# Fitting an antibody to MutT

A tryptophan sits at the end of a strand in the MutT protein, directly before an arginine-bearing loop. Aromatic rings and charged side chains surround it, presenting a varied surface to an antibody Fv.

The MutT target, possibly a single domain: MISIAGITRAARHSDGASSDFDLNPEVVLPGRRVLRDAAVLVGLMDAEEGPRILLTKRSSRLKHHPGQIAFPGGKTEEGETAESAALREASEEVGLSEASVLCHLPSHETVTGFTVTPILAEVPQFDPVPEAGEVAEVFSIPASHLLEPANYTIEARRWRGEWRRYYAVPYGPYYVWGATARILRGLAERVHEDRS

The starting Fv: VH: QVQLQQSGAELARPGASVKLSCKASGYISTDASVSWVKQRTGQGLEWIGENNTFFEEIYHNEKFRGKATLTADKSSSTAYVQLSSLTSEDSAVYFCAREEMDSTDIYWGQGTLVTVSA VL: DVLMTQTPLSLPVSLGDQASISCRSSQSLLSRSGNNLLEWYLQKPGQSPKLLIYKASNRASGVPDRFSGSGSGTDFTLKISRVEAEDLGVYYCFQILYLTLTFGGGTKLEIK

The two are predicted to dock like this:
Amino acid sequence: MISIAGITRAARHSDGASSDFDLNPEVVLPGRRVLRDAAVLVGLMDAEEGPRILLTKRSSRLKHHPGQIAFPGGKTEEGETAESAALREASEEVGLSEASVLCHLPSHETVTGFTVTPILAEVPQFDPVPEAGEVAEVFSIPASHLLEPANYTIEARRWRGEWRRYYAVPYGPYYVWGATARILRGLAERVHEDRS
Amino acid sequence: QVQLQQSGAELARPGASVKLSCKASGYISTDASVSWVKQRTGQGLEWIGENNTFFEEIYHNEKFRGKATLTADKSSSTAYVQLSSLTSEDSAVYFCAREEMDSTDIYWGQGTLVTVSA
Amino acid sequence: DVLMTQTPLSLPVSLGDQASISCRSSQSLLSRSGNNLLEWYLQKPGQSPKLLIYKASNRASGVPDRFSGSGSGTDFTLKISRVEAEDLGVYYCFQILYLTLTFGGGTKLEIK
Repeated sequence: MISIAGITRAARHSDGASSDFDLNPEVVLPGRRVLRDAAVLVGLMDAEEGPRILLTKRSSRLKHHPGQIAFPGGKTEEGETAESAALREASEEVGLSEASVLCHLPSHETVTGFTVTPILAEVPQFDPVPEAGEVAEVFSIPASHLLEPANYTIEARRWRGEWRRYYAVPYGPYYVWGATARILRGLAERVHEDRS
Repeated sequence: QVQLQQSGAELARPGASVKLSCKASGYISTDASVSWVKQRTGQGLEWIGENNTFFEEIYHNEKFRGKATLTADKSSSTAYVQLSSLTSEDSAVYFCAREEMDSTDIYWGQGTLVTVSA
Repeated sequence: DVLMTQTPLSLPVSLGDQASISCRSSQSLLSRSGNNLLEWYLQKPGQSPKLLIYKASNRASGVPDRFSGSGSGTDFTLKISRVEAEDLGVYYCFQILYLTLTFGGGTKLEIK
């Protein structure tokens, strides 16, 4: 059974930044681009059957389109640390008032030009308050599912004349993919290595 | 076959906003990538940006960031571009171009003329 | 942004002539998968653009075989083996490798 302590230990030995381009080495960016900073909260909530990971379903900008599943998070403000940004965004988006920061996970570069710093934190039980217009649902998935590398698939879709590949991990009615899945899979691999 | 029907010509004052639409019909996929392209009279084509409904990503030409806001309504297969704080430099024909996620074909709308005059 | 330079700006021809249009990019358009992610478009007077060539050398559906594309990396050419009246208009190259998509400045094909 995976524990918060075990996850934290695995995360502290984690290295190597990730990006949306990891599965798509053929994508070439013009010169060096200036990346904007963002932070997300990877919240571990203790539960009877083991830790769960806090997630949101975003409100879609597209009518009748289910929103993408993501960690609470957003852009870093000027002068703000990644930890402060993750906690501020979680408070705004899901009503989380307290969290205990455990460590930083390796950063992730998105296609849309962000460097995302995931903040691993322990989250107490709380009553979620989804932010109107931004968050459609606040939920959690067992860490035992999300941190098992065997549960991930590689899917592909056409984009700009090439196949764009991405990780996915389904759980019940939820389909976690893209940057969120990549960040989680990276942690899952570290946890798997620690058990072997 | 896929057809794209764009909204009608717009006449606007400086400082106003207009919202242009691009409706797809025919044999269309659930998801698509829609680009918007600007063409001033007698000039070339400029790519404004792209809205990809599968990846839920919007890609901007930085020249148009803040000027053009791209949205979509998947249930009606309609893409939108809103042009804000209009000036005479925004007077142009605006085209939409749709690439279906499961096809190599790209379809173009007929264009919408926007005229900004004092 | 990737600069796309087309030459010539204007190309007067007689019907039946061969036409050749050049497009040069400021950065390579060759993807790691080995594709040159360059497209050619024709915009006829009063019309929207129409795709002619994708991935530098592949004709789009319904495009006559008198159109051919070639080149790799930074230098690309569109050739029309026998110009017909319906080929008149402005030709644009367009790169789709980089995140910001860019058109060339256009080449007007017109009858002498």

Every structure and binding outcome here is computed rather than measured. Numbering runs sequentially along each chain, not by an antibody scheme. Binder residues are marked heavy-chain or light-chain; unmarked residues belong to the target. Each design is compared with the working design, the best so far.

## Heavy-chain p.Phe55Leu

Problem: Heavy-chain Phe55, in CDR-H2, packs against the target's Trp159, Arg164, Tyr166 and Trp177. Is leucine here bad news for binding?

Solution: Yes, predicted binding suffers greatly, and the swap is dropped. No reliable pose emerges. Leucine probably cannot replace a flat ring among these aromatic side chains.

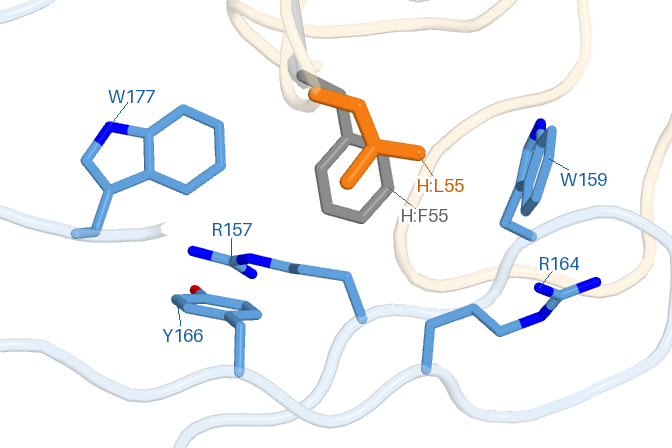
Heavy-chain p.Phe55Leu (old side chain gray, new orange) with target Trp159, Arg164, Tyr166 and Trp177 (blue). In every panel, a dashed line is a polar contact in that particular model; the description keeps to bonds found in a majority of the models.

## Light-chain p.Leu99Thr

Problem: Light-chain Leu99, in CDR-L3, touches Leu29, Val111 and Trp159, and its backbone hydrogen-bonds to Arg160. Is threonine an improvement or a regression?

Solution: A predicted regression, so the working design stands. Only the backbone bond survives. In this setting, the smaller side chain probably leaves a hydrophobic patch uncovered.

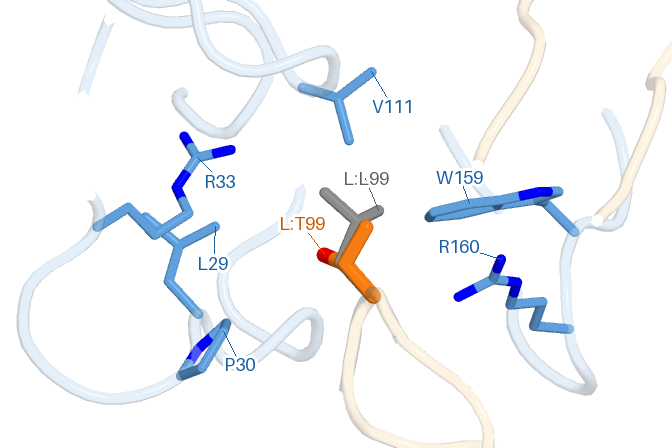
Light-chain p.Leu99Thr with target Leu29, Val111, Trp159 and Arg160.

## Light-chain p.Ser33His and p.Lys55Gln

Problem: Light-chain Ser33 (CDR-L1) hydrogen-bonds to Glu162, while light-chain Lys55 (CDR-L2) rests on Gly161 and bonds to its backbone. Do histidine and glutamine make a better binder?

Solution: No, predicted binding is on par, and neither is kept. Histidine trades the hydrogen bond for packing against Glu26 and Glu162, and glutamine retains the backbone bond. Gains and losses may cancel.

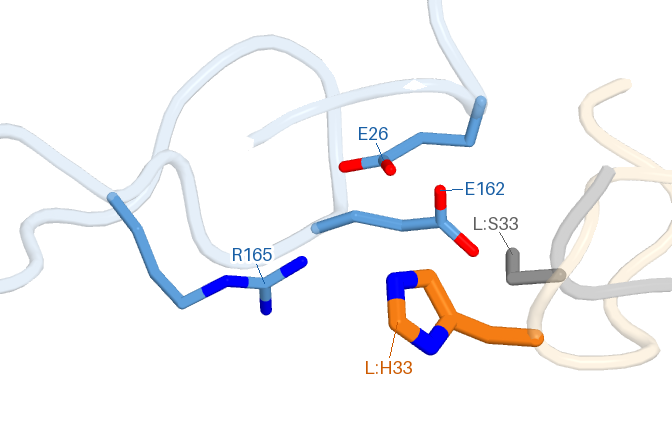
Light-chain p.Ser33His with target Glu26 and Glu162.

## Light-chain p.Tyr98Trp and p.Leu99Thr

Problem: Light-chain Tyr98 lies against Val28 and Pro30, and light-chain Leu99 against Leu29, Val111 and Trp159. Both backbones bond to Arg160. Are the swaps tolerated together?

Solution: Yes, predicted affinity even improves, making this the working design. Tryptophan reaches Phe21, Asn24, Val27, Val111, Trp159, Arg160 and Arg164, while threonine turns to Pro30 and Arg33. Since threonine alone is a loss, tryptophan probably supplies the gain, its broad ring covering part of the patch that leucine leaves.

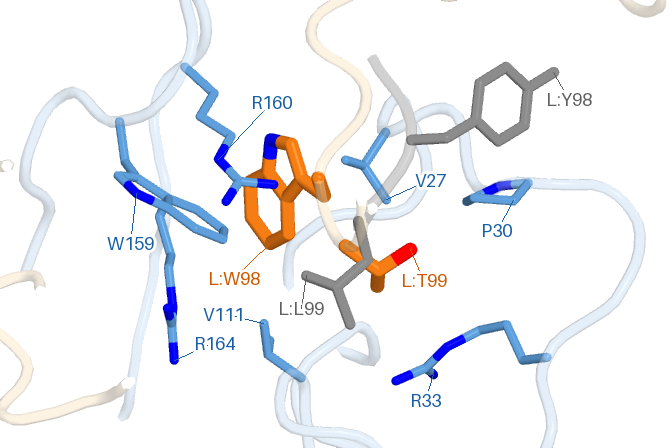
Light-chain p.Tyr98Trp and p.Leu99Thr, with the old binder laid onto the new pose, beside target Val27, Pro30, Val111 and Trp159.

## Heavy-chain p.Glu57Asp and light-chain p.Ala60Leu

Problem: Heavy-chain Glu57 forms a salt bridge with Arg164, touches Thr112 and lies near the like-charged Asp20. Light-chain Ala60 has no lasting target contact. Does this pair weaken or strengthen binding?

Solution: It sharply weakens predicted binding and is discarded. The pose is too uncertain to read. Aspartate may be too short for the salt bridge, but either swap could be responsible.

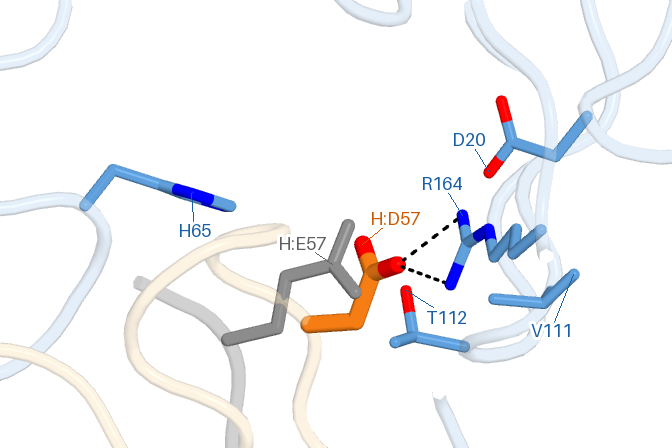
Heavy-chain p.Glu57Asp with target Asp20, Thr112 and Arg164.

## Heavy-chain p.Asp31Glu and light-chain p.Leu97Lys

Problem: Heavy-chain Asp31 grazes His65. Light-chain Leu97 packs against Val28 and Pro30, with a backbone bond to Arg160. Are these swaps favourable?

Solution: No, they are predicted to be highly unfavourable, and both are dropped. Glutamate finds no stable partner, and lysine only brushes Glu26 and Val28. A charge probably suits this nonpolar stretch poorly, though neither swap is tested alone.

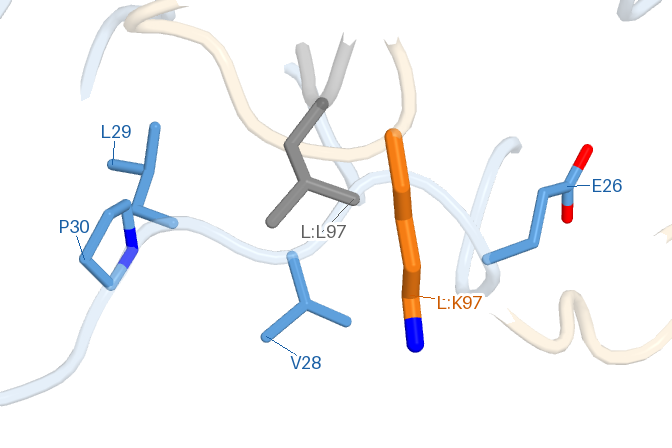
Light-chain p.Leu97Lys with target Glu26, Val28 and Pro30.

## Light-chain p.Ile96Leu and p.Leu101Ser

Problem: Light-chain Ile96 and Leu101, in CDR-L3, both press against Arg160. Are leucine and serine in their places bad news?

Solution: No, good news: predicted binding rises, and both join the working design. Leucine preserves the packing, serine hydrogen-bonds to Arg160, and light-chain Trp98 gains a bond to the Trp159 backbone. A polar partner plausibly suits the arginine's charged tip, but the credit belongs to the pair.

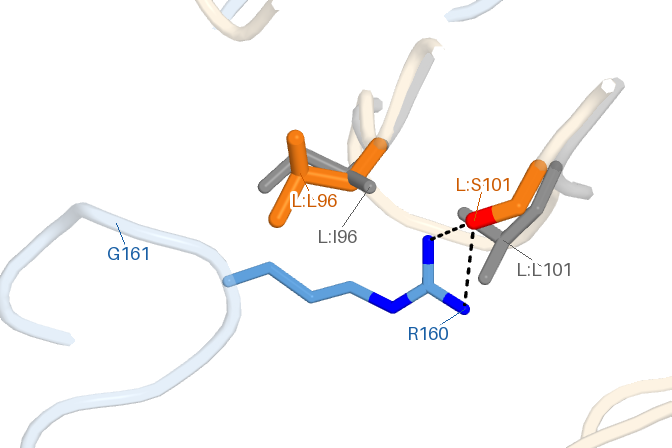
Light-chain p.Ile96Leu and p.Leu101Ser with target Arg160 and Gly161.

## Heavy-chain p.Phe54Tyr and light-chain p.Ser28Val

Problem: Heavy-chain Phe54 sits against Arg157 and Tyr166, while light-chain Ser28 skims Val28. Is this design an improvement or a regression?

Solution: Neither; it is predicted to perform on par, so the working design stays. Tyrosine keeps the packing and hydrogen-bonds to Tyr166, while valine remains peripheral. The new bond may merely replace one with water.

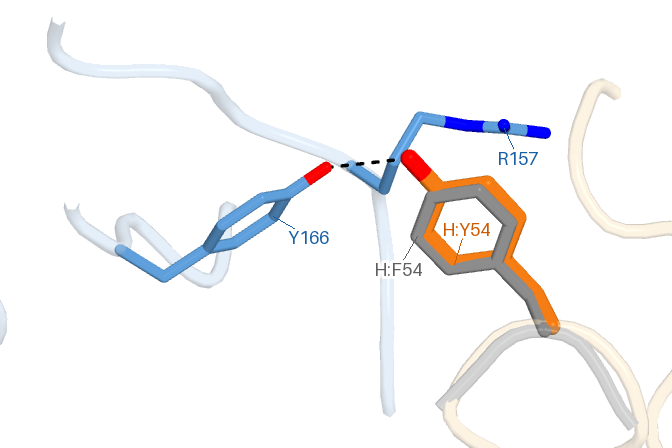
Heavy-chain p.Phe54Tyr with target Arg157 and Tyr166.

## Light-chain p.Ser33Arg

Problem: Light-chain Ser33 touches Glu26 and hydrogen-bonds to Glu162. Does arginine make a better binder?

Solution: No, it makes a poorer predicted binder and is not kept. Arginine forms salt bridges with both glutamates and bonds to the Trp163 backbone, but approaches the like-charged Arg165. Elsewhere, heavy-chain bonds to Arg157, Trp159 and Arg164 disappear. Repulsion and a shifted fit may outweigh the new bridges.

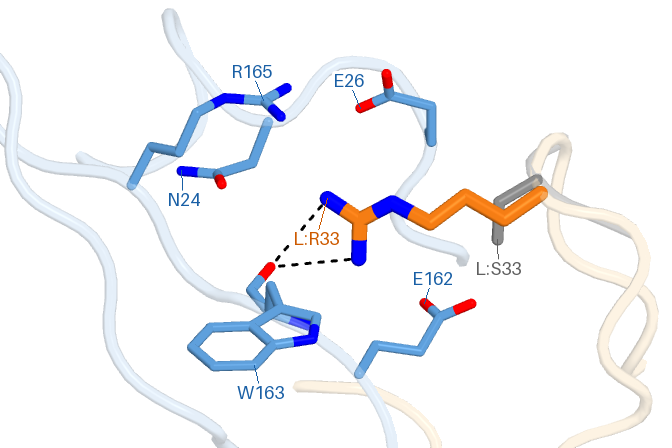
Light-chain p.Ser33Arg with target Glu26, Glu162, Trp163 and Arg165.

## Heavy-chain p.Thr53Tyr

Problem: Heavy-chain Thr53, in CDR-H2, has no persistent target contact in the working design. Is tyrosine tolerated without loss of affinity?

Solution: Yes, predicted affinity is about unchanged, and the working design stands. The ring only grazes Leu62, probably burying too little surface to matter.

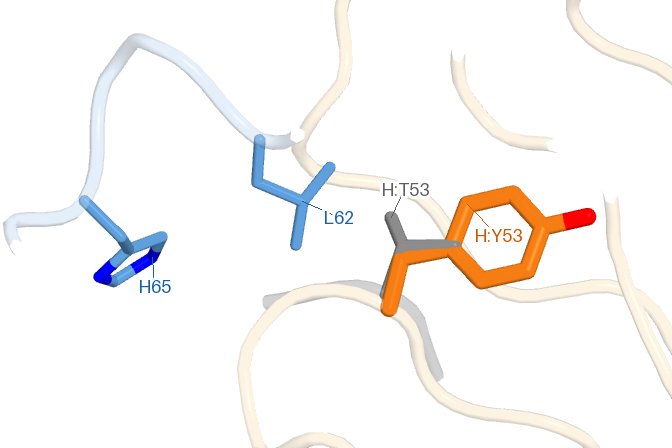
Heavy-chain p.Thr53Tyr with target Leu62 and His65.

## Heavy-chain p.Thr53Leu

Problem: The same heavy-chain Thr53, still without a firm partner, becomes leucine. Does binding weaken or strengthen?

Solution: Neither; predicted binding holds steady, and threonine stays. Leucine also just brushes Leu62, suggesting that this position lies at the rim of the interface.

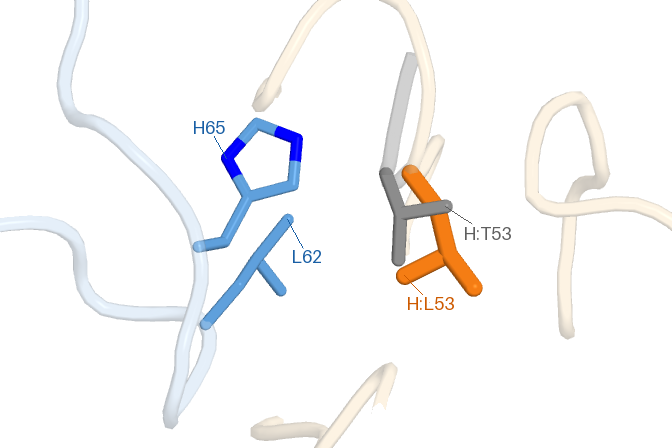
Heavy-chain p.Thr53Leu with target Leu62 and His65.

## Heavy-chain p.Glu56Gly

Problem: Heavy-chain Glu56, in CDR-H2, leans against His65. Is removing its side chain favourable?

Solution: Yes, it is predicted to be favourable, and glycine enters the working design. Its backbone hydrogen-bonds to His65, including the histidine's own backbone. Heavy-chain Phe55 also gains a backbone bond to His65, and heavy-chain Ile58 meets Lys63. Glycine's small size and flexibility probably let the two loops close together.

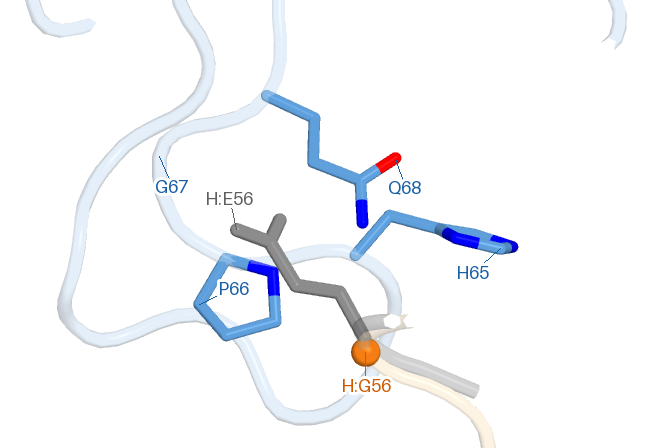
Heavy-chain p.Glu56Gly with target His65, Pro66 and Gln68.

## Light-chain p.Leu96Lys and p.Trp98Tyr

Problem: Light-chain Leu96 touches Arg160. Light-chain Trp98 fits among Phe21, Asn24, Val27, Trp159, Arg160, Glu162 and Arg164, bonding to the Trp159 backbone. Are these swaps bad news?

Solution: Yes, predicted binding suffers badly, and both are dropped. Tyrosine keeps Val27 and Trp159 and bonds to the Glu26 backbone, but misses Phe21, Asn24 and Arg164. Lysine still touches Arg160. Lost ring coverage and neighbouring positive charges could both contribute.

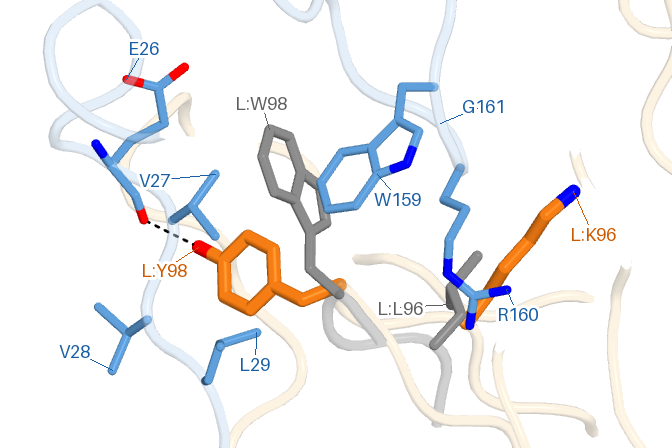
Light-chain p.Trp98Tyr and p.Leu96Lys with target Glu26, Val27, Trp159 and Arg160.

## Heavy-chain p.Gly56Asp and light-chain p.Ser33Arg

Problem: Heavy-chain Gly56 bonds through its backbone to His65, and light-chain Ser33 contacts Glu26 and Glu162. Is this combination an improvement or a regression?

Solution: A large predicted regression, leaving the working design unchanged. Aspartate loses the His65 bonds and only skims Ser60, Arg61 and Leu62. Arginine again bridges the glutamates near Arg165. It costs less alone in an earlier design, so giving up glycine probably adds to the harm.

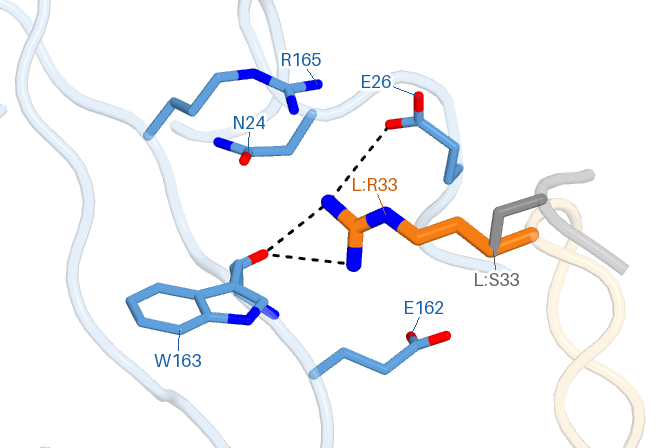
Light-chain p.Ser33Arg with target Glu26, Glu162 and Arg165.

## Heavy-chain p.Phe55Tyr and light-chain p.Leu96Phe

Problem: Heavy-chain Phe55 nestles among Trp159, Arg164, Tyr166 and Trp177, with backbone bonds to His65 and Gln68. Light-chain Leu96 touches Arg160. Do these larger side chains make a better binder?

Solution: No, the predicted binder is far poorer, and neither is kept. Both retain their contacts, and tyrosine adds a bond to the Arg164 backbone, although light-chain Trp98 loses its bond to Trp159. Crowding is possible, but the contacts do not explain so large a loss.

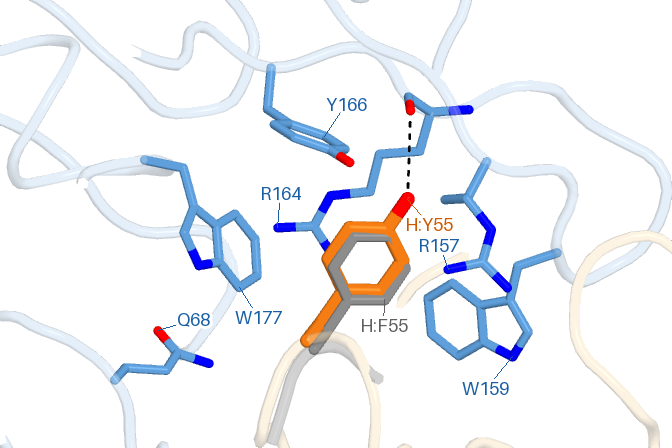
Heavy-chain p.Phe55Tyr with target Trp159, Arg164, Tyr166 and Trp177.

## Heavy-chain p.Glu57Met

Problem: Heavy-chain Glu57 touches His65 and Thr112 and forms a salt bridge with Arg164. Is methionine tolerated?

Solution: No, much predicted affinity is lost, so glutamate stays. Methionine packs against His65, Val111 and Trp159 but cannot pair with the arginine. Together with the aspartate design, this suggests that both charge and reach matter.

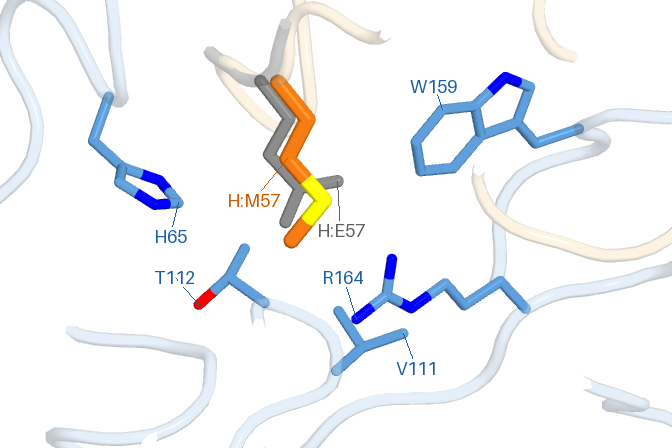
Heavy-chain p.Glu57Met with target His65, Val111, Trp159 and Arg164.

## Heavy-chain p.Asn52Gln and light-chain p.Leu37Gly

Problem: Heavy-chain Asn52 lightly touches Trp159, and light-chain Leu37, in CDR-L1, covers Gly161 and Glu162. Do these swaps weaken or strengthen binding?

Solution: They greatly weaken predicted binding and are discarded. Glutamine packs against Trp159, while glycine loses hold of the target. Uncovering the loop may be costly, but glutamine could also disturb the fit.

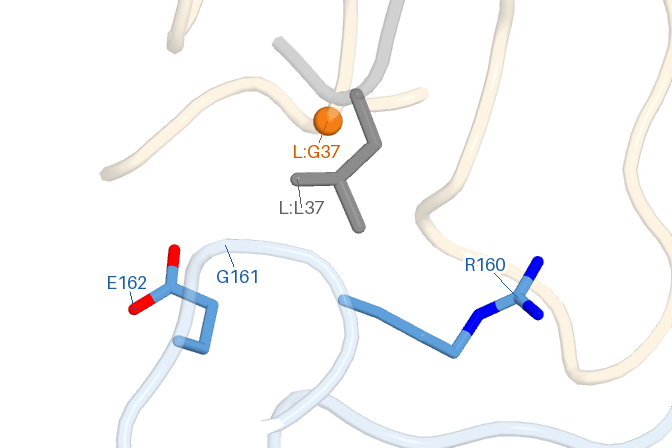
Light-chain p.Leu37Gly with target Gly161 and Glu162.

## The resulting Fv

The best design carries heavy-chain p.Glu56Gly and light-chain p.Ile96Leu, p.Tyr98Trp, p.Leu99Thr and p.Leu101Ser. It is predicted to bind far better than the starting Fv, with a confidently modelled interface.

Its sequence: VH: QVQLQQSGAELARPGASVKLSCKASGYISTDASVSWVKQRTGQGLEWIGENNTFFGEIYHNEKFRGKATLTADKSSSTAYVQLSSLTSEDSAVYFCAREEMDSTDIYWGQGTLVTVSA VL: DVLMTQTPLSLPVSLGDQASISCRSSQSLLSRSGNNLLEWYLQKPGQSPKLLIYKASNRASGVPDRFSGSGSGTDFTLKISRVEAEDLGVYYCFQLLWTTSTFGGGTKLEIK

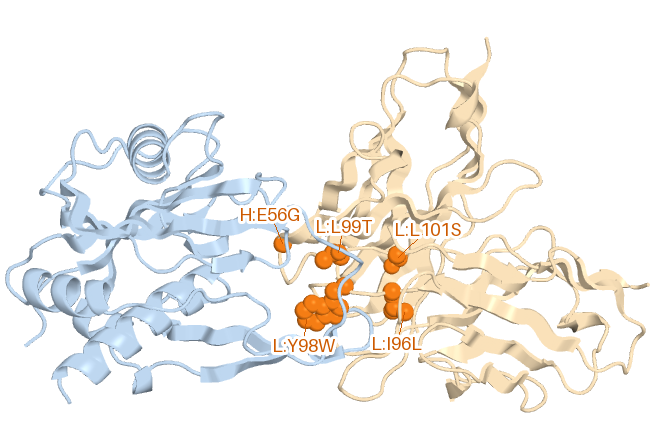
The whole final complex, with the target pale blue, the binder pale orange and side chains that differ from the start as orange spheres.

## What MutT wants from a binder

The predictions favor aromatic rings on either side of Trp159: phenylalanine at heavy-chain 55 and tryptophan at light-chain 98, the latter accompanied by threonine at light-chain 99. They favor glycine at heavy-chain 56 for a close backbone approach to His65, and glutamate at heavy-chain 57 to reach Arg164. Arg160 appears best served by leucine at light-chain 96 together with serine at light-chain 101. Leucines at light-chain 37 and 97 cover the target's loops, though the evidence for them comes from paired swaps.

Heavy-chain 53 appears permissive, and heavy-chain 54 seems to accept phenylalanine or tyrosine. The predictions disfavor losing the ring at heavy-chain 55, losing the charge at heavy-chain 57 and placing arginine at light-chain 33. Less certainly, they disfavor lysine at light-chain 96 or 97 and aspartate at heavy-chain 56. Throughout, they favor preserving the surrounding fit over simply adding a hydrogen bond or salt bridge.